# A nanobody against the strands of a phosphopantetheinyl transferase domain

A site built largely from strands poses two chemical problems at once. Its exposed backbone needs hydrogen-bond partners at the right distance and angle, while the oily side chains nearby need a close-fitting cover. Here the site belonged to a 4'-phosphopantetheinyl transferase domain-containing protein from a Crocinitomicaceae bacterium, and the binder was a 112-residue nanobody. All structures and binding effects described here were computed, not observed in an experiment.

Target sequence, possibly one domain of the protein: MPLIQFIDKSKFNIGIWKIANHEYNPEFSRVLHPCYHADLDAYKNNFRKIQIHATKLLFEQLAPGDELYLEDDKPFIRGNEKFVSVAHTQNLVAMIIAKYPCGIDIESTKRDATQIKHKFLNDDDFTSGKSNKKLIQNWCSKEVLFKINGRKDIHFKEHLTIKKNGEFFSGYCEHPEIKFNSTIKVLNFESYFLAFNINYREEVNVIV

Starting nanobody: EVQLVESGGGLVQAGGSLRLSCVASGIDVEKASLAWYRQPPGNERDWVATISKKFKNAADSVKGRFTVSRDNAKNTLYLQMNSLEPEDTATYYCWDFLDDIWGQGTLVTVSS

The predicted pose of the binder on its target:
Amino acid sequence: MPLIQFIDKSKFNIGIWKIANHEYNPEFSRVLHPCYHADLDAYKNNFRKIQIHATKLLFEQLAPGDELYLEDDKPFIRGNEKFVSVAHTQNLVAMIIAKYPCGIDIESTKRDATQIKHKFLNDDDFTSGKSNKKLIQNWCSKEVLFKINGRKDIHFKEHLTIKKNGEFFSGYCEHPEIKFNSTIKVLNFESYFLAFNINYREEVNVIV
Amino acid sequence: EVQLVESGGGLVQAGGSLRLSCVASGIDVEKASLAWYRQPPGNERDWVATISKKFKNAADSVKGRFTVSRDNAKNTLYLQMNSLEPEDTATYYCWDFLDDIWGQGTLVTVSS
């Protein structure tokens, strides 16, 4: 199974795994980490099993010796000093591991976001939403913000805002229980946008 | 500013060899994650090989025939292509993953 991209930086690493057609072989279950066996048995779709398997293999490349586990379908690293986020397409798995709360998302550049923009844009968002590609960049940036925390009551339109910041985006979460910001990089990778945050700053309101 | 410049493409007979070069500026090739991609005529860009500080790999279709390497002193990425087939005909690009910078490409034509 080919790891096609790998970045190792002092504060984070990123990997991208491309699933080849021969990797749909059912014998892959023998190499799966035990935390994934129960998830695989619940699925009839071999494609989903292969995505989960590729996720584990990618993790072993990015964090050898660490243990990945899932809690409510969200990935965690055993211990408390590293953060992980995972995104999938049909044929790709993308993963970030960082020393700070992190998120990663990957979205097709051919996706039509114009029909759903009212569900995720607010008046404070970067107003380049006329082009479908810019709508997708906004959407995947909000997915990054959402994945950083993962609270189910975070709403893209109401709580998340994306601003343009030169070659980057500035992402803001303004939820009553959690407020933070991050700088987000969005790459045009093959036929996809790949988005991830490069930092995390929790906003603290001190009431004395 | 990051720039990537490919060279070494040309016409070669099937079974032949070529070495492509990608000269980088504005980044340190030793610390970067750099990749070779190729675009066959009328098709999308396909991943060929990646090299980073602790990692290198190549696509299954070229494994054993193509080798990615770097020369840190020259700040240059290489692709050694052996046992070339007509299906290897494409424009070859180098790409800096983190900066999202592509070179202009170098054309490789493999004749039967």

Numbering runs sequentially along each chain and follows no antibody scheme. In the starting model, the binder's CDR1 and CDR2 loops lay along the target's N-terminal segment, from Leu3 to Asp8. CDR3 covered a hydrophobic patch that included target Ile7, Leu187 and Phe196. A script chose the mutations, all in the binder, and each variant was built on the running best and compared with it.

## CDR1, CDR2 and the N-terminal strand

The first variant combined Lys54 to Arg with Phe55 to Ala in CDR2, and it was a poorer predicted binder than the start. Arg54 kept the lysine's salt bridge to target Asp8 and added packing on target Phe6. However, Phe55 had rested against target Leu3 and Phe6, and alanine only grazed Leu3. Binder Ser52 also exchanged its hydrogen bond to the target's Phe6 backbone for a packing contact. Removing the ring plausibly cost hydrophobic cover, but the effects of the two mutations could not be separated.

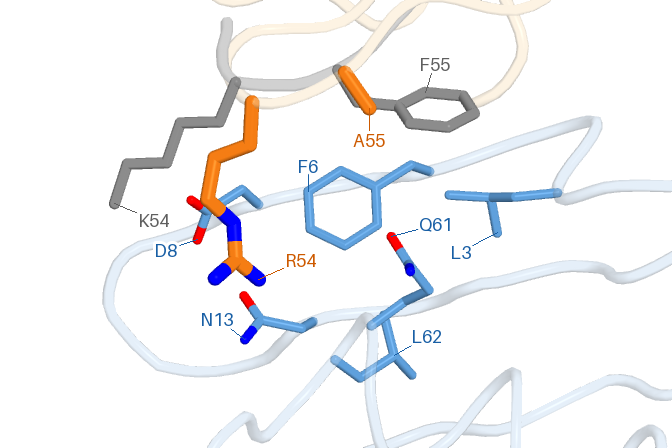
Lys54 to Arg and Phe55 to Ala near target Leu3, Phe6 and Asp8, with old side chains in gray, new ones in orange and target residues in blue. Only one of the repeated predictions is pictured each time, with dashes for its possible hydrogen bonds; the text goes by what most predictions agree on, which may be fewer bonds.

Thr50 to Asn, also in CDR2, was computed to be unfavorable. Threonine had served two purposes at target Ile4, hydrogen-bonding to its backbone and packing against it. The variant could not be placed reliably on the target, so its contacts were unknown. Asparagine lacks threonine's methyl group and holds its polar atoms farther out, which may have suited neither purpose.

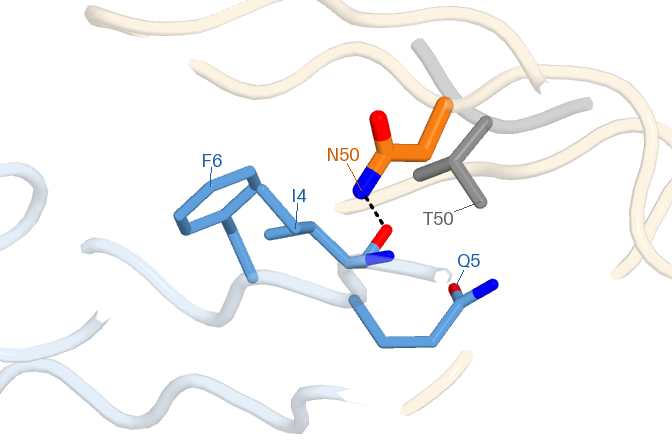
Thr50 to Asn beside target Ile4, Gln5 and Phe6.

With Ser33 to Trp and Ala35 to Thr in CDR1, the nanobody was far less likely to bind, by the model. Ser33 had hydrogen-bonded to the backbone of target Phe6 and packed on target Ile7, while Ala35 had just brushed target Gln5. No dependable complex emerged. Both replacements were larger, so crowding against the strand was a reasonable explanation, though neither was tested alone.

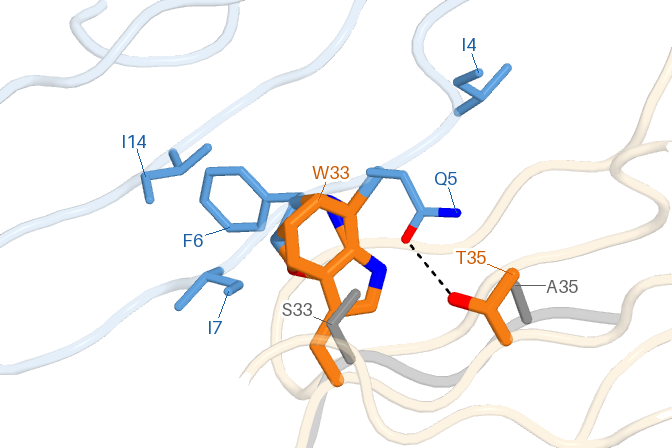
Ser33 to Trp and Ala35 to Thr facing target Gln5, Phe6 and Ile7.

## The hydrophobic patch and the flanking loops

Phe97 to Ile together with Leu98 to Ile, both in CDR3, was inferior by the score. Phe97 had reached across target Gln5, Ile7, Ile14, Ile16, Leu187 and Leu194, and Leu98 had lain on target Ile7 and Phe196. The new arrangement was too uncertain to read. Both positions remained oily, which suggested that size and shape mattered here as well as hydrophobicity.

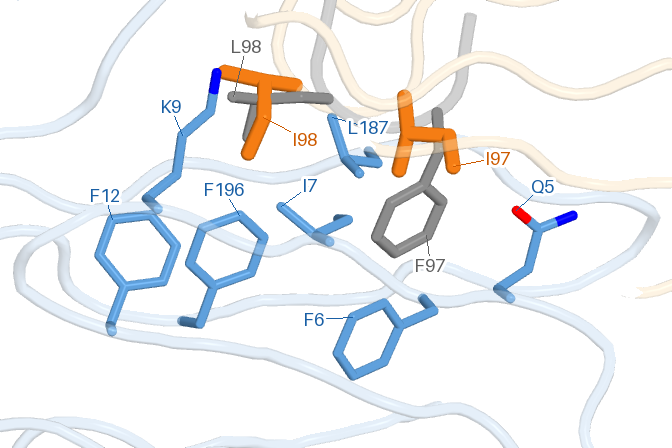
Phe97 to Ile and Leu98 to Ile among target Ile7, Leu187 and Phe196.

Pairing Lys31 to Gln in CDR1 with Phe55 to Tyr left the score essentially unchanged. Lys31 had hardly met target Lys9, whereas Gln31 hydrogen-bonded to it through its own backbone. Tyr55 preserved the ring's packing on target Leu3 and Phe6 and added a hydrogen bond to the Leu3 backbone. Binder Glu44 also gained a salt bridge to target Lys110. The extra polar contacts brought no net benefit, perhaps because they only replaced interactions with water, and the starting design remained the running best.

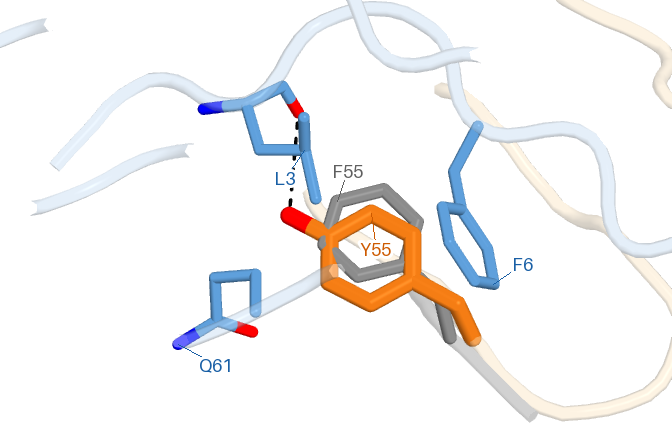
Phe55 to Tyr next to target Leu3, Phe6 and Gln61.

Ser33 to Asn with Thr50 to Lys gave a much poorer predicted binder. The original hydroxyl-bearing residues had bonded to the target backbone at Phe6 and Ile4, respectively, and the model found no convincing placement without them. Longer side chains probably could not make those bonds at the same spacing between the proteins. The lysine may also have brought a charge into a tight space.

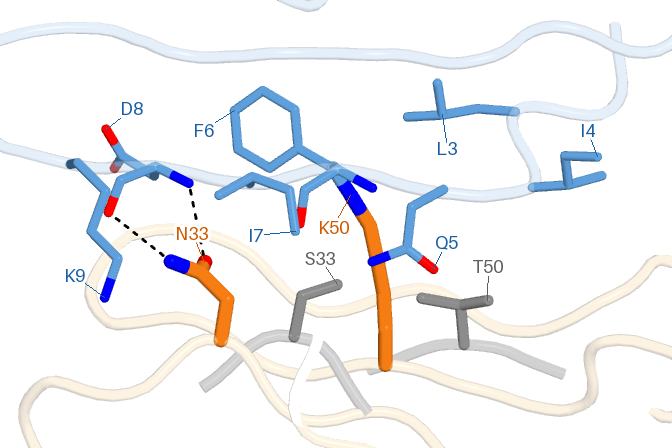
Ser33 to Asn and Thr50 to Lys along target Ile4, Gln5, Phe6 and Ile7.

Leu98 to Met was computed to be favorable, and this variant became the running best. Methionine kept the leucine's contacts with target Ile7 and Phe196 and also reached target Phe12. Its longer, flexible side chain may have fitted this aromatic corner more fully. Elsewhere, binder Glu44 gained a hydrogen bond to target Ser191, and binder Thr50 stopped packing on target Ile4.

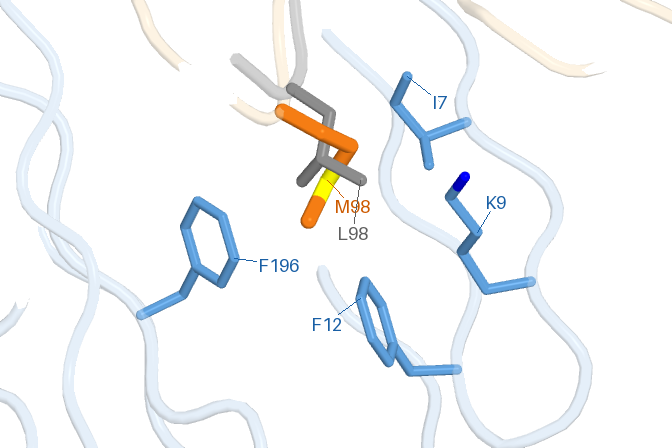
Leu98 to Met beside target Ile7, Phe12 and Phe196.

On the Met98 background, Phe55 to Tyr plus Phe97 to Leu was far inferior by the score. Phe55 had covered target Leu3 and Phe6, and Phe97 had spanned the hydrophobic patch, now including target Phe196. The modelled complex was too doubtful to supply new contacts. Because Tyr55 had been tolerated in an earlier pair, suspicion fell mainly on Leu97, which lacked the broad, flat face of a ring.

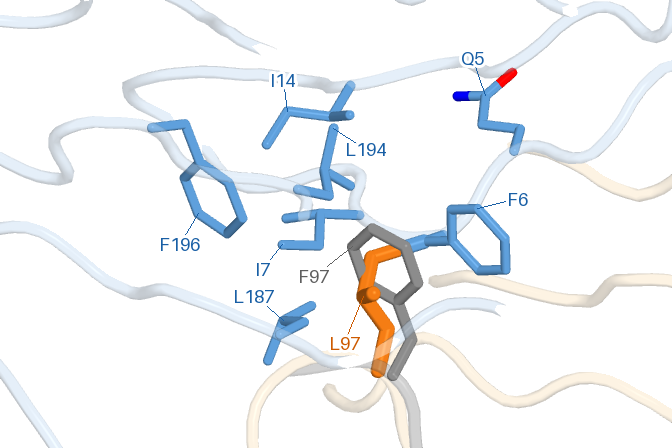
Phe97 to Leu among target Ile7, Ile14, Leu187 and Leu194.

The model judged a variant carrying Phe55 to Leu and Phe97 to His much less likely to bind. It offered no trustworthy geometry to replace the packing of either phenylalanine. Histidine retained a ring at position 97, but a smaller, polar one that would probably be costly to bury among the target's isoleucines and leucines. Reduced cover of target Leu3 and Phe6 by Leu55 could also have contributed.

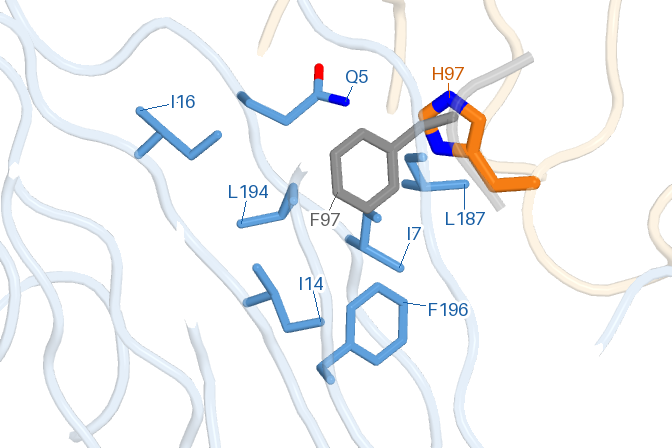
Phe97 to His among target Ile7, Ile16, Leu187 and Leu194.

## CDR2 from the target's N-terminus to Asp8

Phe55 to Asn with Asn57 to Leu was computed to be strongly unfavorable. In the running best, Phe55 had packed on target Leu3 and Phe6, while Asn57 had touched target Met1 and hydrogen-bonded to the Leu3 backbone. The variant's position on the target was unresolved. Putting a small amide in place of the ring may have uncovered the two hydrophobic target residues, but this pair alone could not assign responsibility.

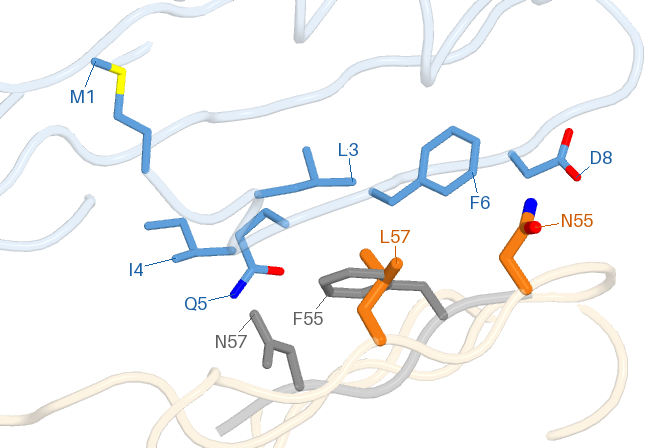
Phe55 to Asn and Asn57 to Leu near target Met1, Leu3, Ile4 and Phe6.

Lys54 to Arg, this time alone, made a poorer predicted binder. The salt bridge to target Asp8 survived, but the lysine's packing against that residue did not. Farther away, hydrogen bonds from binder Tyr37 to target Gln5 and from binder Glu44 to target Ser191 disappeared, while binder Asp100 gained packing on target Asn188. Conserving the charge was apparently insufficient. The result also meant that the first variant's decline could not simply be charged to Ala55.

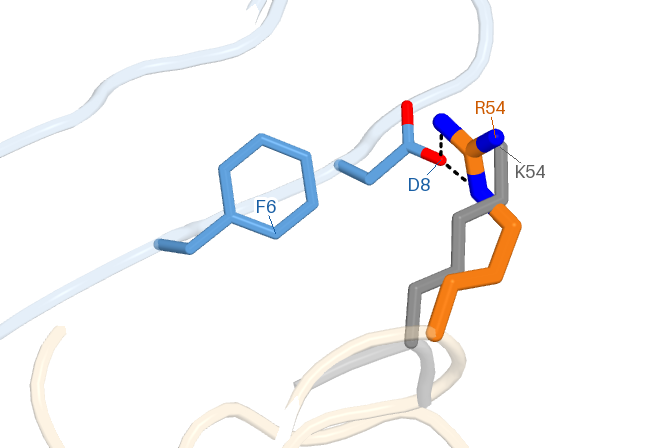
Lys54 to Arg beside target Phe6 and Asp8.

## CDR3 and its partners in CDR2

Ser52 to Asn combined with Phe97 to Leu left the nanobody far less likely to bind, by the model. Ser52 had hydrogen-bonded to the backbone of target Phe6, and Phe97 had filled the hydrophobic patch. No new contacts could be assigned with assurance. Both variants containing Leu97 had now fallen steeply, which pointed toward the missing ring without clearing Asn52.

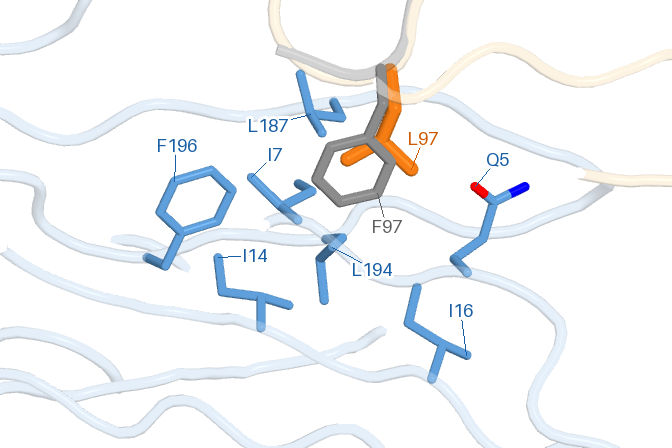
Phe97 to Leu facing target Ile7, Ile16, Leu187 and Phe196.

Met98 to Ile was inferior by the score. Isoleucine touched the same target residues as methionine, namely Ile7, Phe12 and Phe196, so the contacts did not explain the difference. One possibility was that a side chain branching right next to the backbone fitted the loop less comfortably.

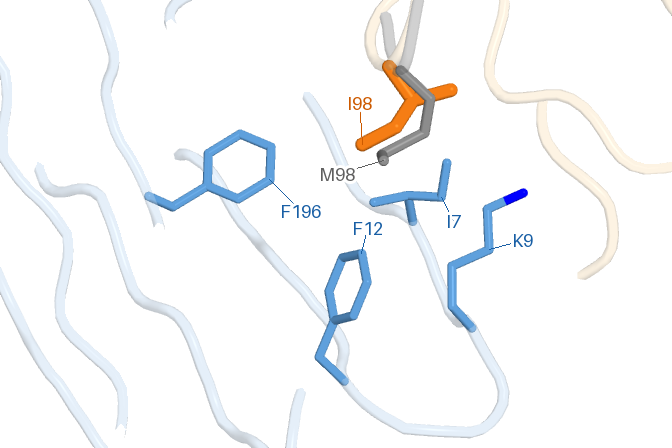
Met98 to Ile beside target Ile7, Phe12 and Phe196.

Asn57 to Leu with Asp100 to Gln, in CDR3, produced a better predicted binder, and both mutations were carried forward. Leu57 gave up the contact with target Met1 and the hydrogen bond to the target's Leu3 backbone, packing instead on target Leu3 and Ile4. Gln100 retained the aspartate's packing on target Leu187 and its bond to the backbone of target Asn188, then added packing and a further hydrogen bond with Asn188. Binder Phe97 gained contact with target Phe189, although binder Tyr37, Glu44 and Ser52 lost hydrogen bonds to the target.

More hydrophobic cover and a longer, neutral amide were both plausible benefits, and neither was isolated. Leu57's presence here also suggested that Asn55 had been the greater liability in their earlier pairing.

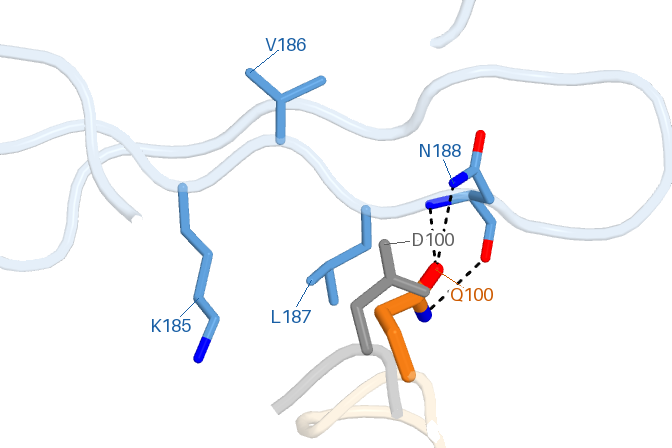
Asp100 to Gln alongside target Leu187 and Asn188.

Phe97 to Tyr, made on this new running best, was far inferior by the score. Phenylalanine had packed on target Ile7, Leu187, Phe189 and Leu194, whereas tyrosine met only target Gln5 and Ile7. The neighboring loops shifted their contacts too. Binder Ser33 and Lys54 gained hydrogen bonds to target Asp8, and binder Ser52 packed on target Phe6, but Lys54 lost its packing on Phe6 and binder Phe55 left target Leu3. The oily patch seemed to offer no place for the added hydroxyl, so the ring was probably displaced.

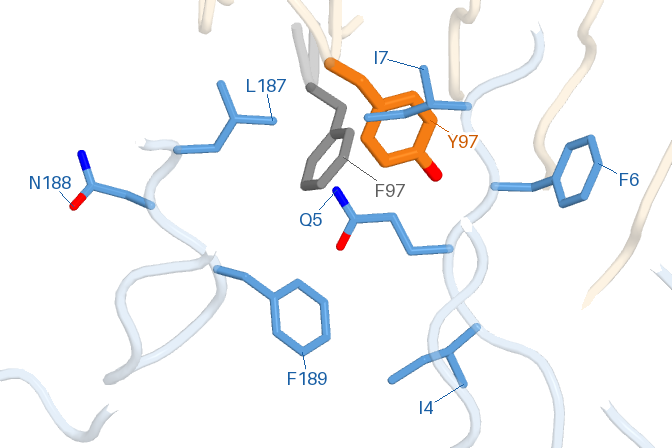
Phe97 to Tyr near target Gln5, Ile7, Leu187 and Phe189.

Ser52 to Thr together with Met98 to Trp was superior by the score and became the running best. Ser52 by then made only glancing contact with target Phe6, and threonine, with its extra methyl group, packed against it. Met98 had lain on target Ile7, Lys9 and Phe196, with a backbone hydrogen bond to target Lys185. Trp98 kept that packing and extended it to target Phe12 and Lys185, without the hydrogen bond, while binder Phe97 lost touch with target Leu194. A broad indole ring could suit both the phenylalanines and the hydrocarbon stems of the lysines, although the gain belonged to the pair.

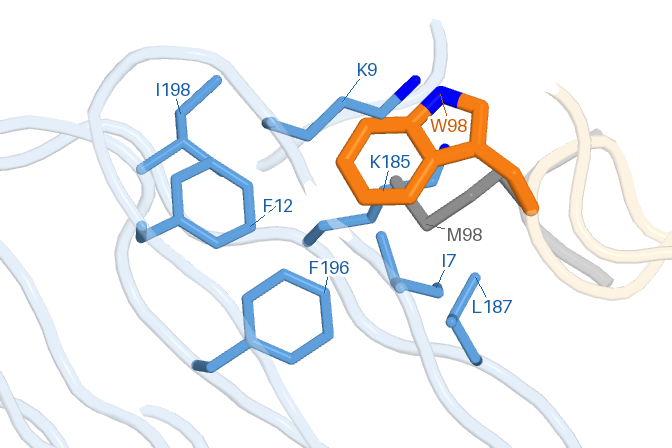
Met98 to Trp among target Ile7, Lys9, Phe12, Lys185 and Phe196.

## The whole interface

The best design overall carried Ser52 to Thr, Asn57 to Leu, Leu98 to Trp and Asp100 to Gln. It was a far better predicted binder than the start, and its interface was modelled with confidence.

Final nanobody: EVQLVESGGGLVQAGGSLRLSCVASGIDVEKASLAWYRQPPGNERDWVATITKKFKLAADSVKGRFTVSRDNAKNTLYLQMNSLEPEDTATYYCWDFWDQIWGQGTLVTVSS

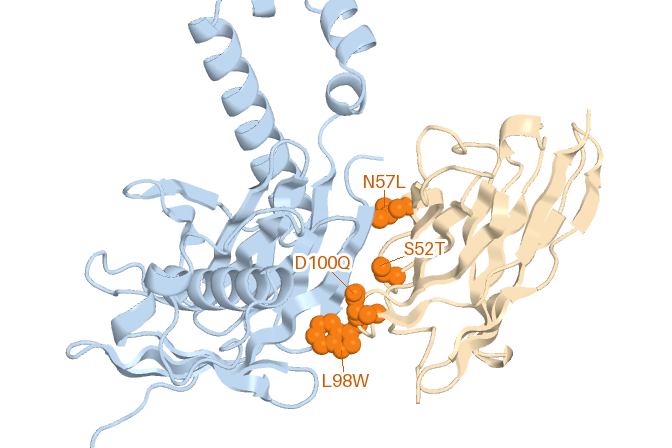
The final complex, with the target in pale blue, the binder in pale orange and the side chains that differ from the start as orange spheres.

## What the target wants from a binder

The predictions favored phenylalanine at binder position 97, set against target Ile7, Ile16, Leu187 and Phe189. Every variant that replaced it fared worse, although only tyrosine was tested alone. Position 98 accepted more variety and favored a long or broad hydrophobic side chain facing target Ile7, Phe12 and Phe196. Methionine helped alone, and tryptophan as part of a pair.

Along the N-terminal strand, the models favored small hydroxyl residues, with binder Ser33 and Thr50 bonding to the target backbone and to target Gln5. They also favored an aromatic ring at binder position 55 over target Leu3 and Phe6, and lysine at 54. Binder Thr52 on target Phe6, Leu57 on target Leu3 and Ile4, and Gln100 at target Asn188 were each supported only in combination.

The predictions argued against smaller or more polar residues at 97, isoleucine at 98, arginine at 54 and longer side chains at 33 or 50. They also gave no reason to pursue extra hydrogen bonds at the expense of close hydrophobic packing.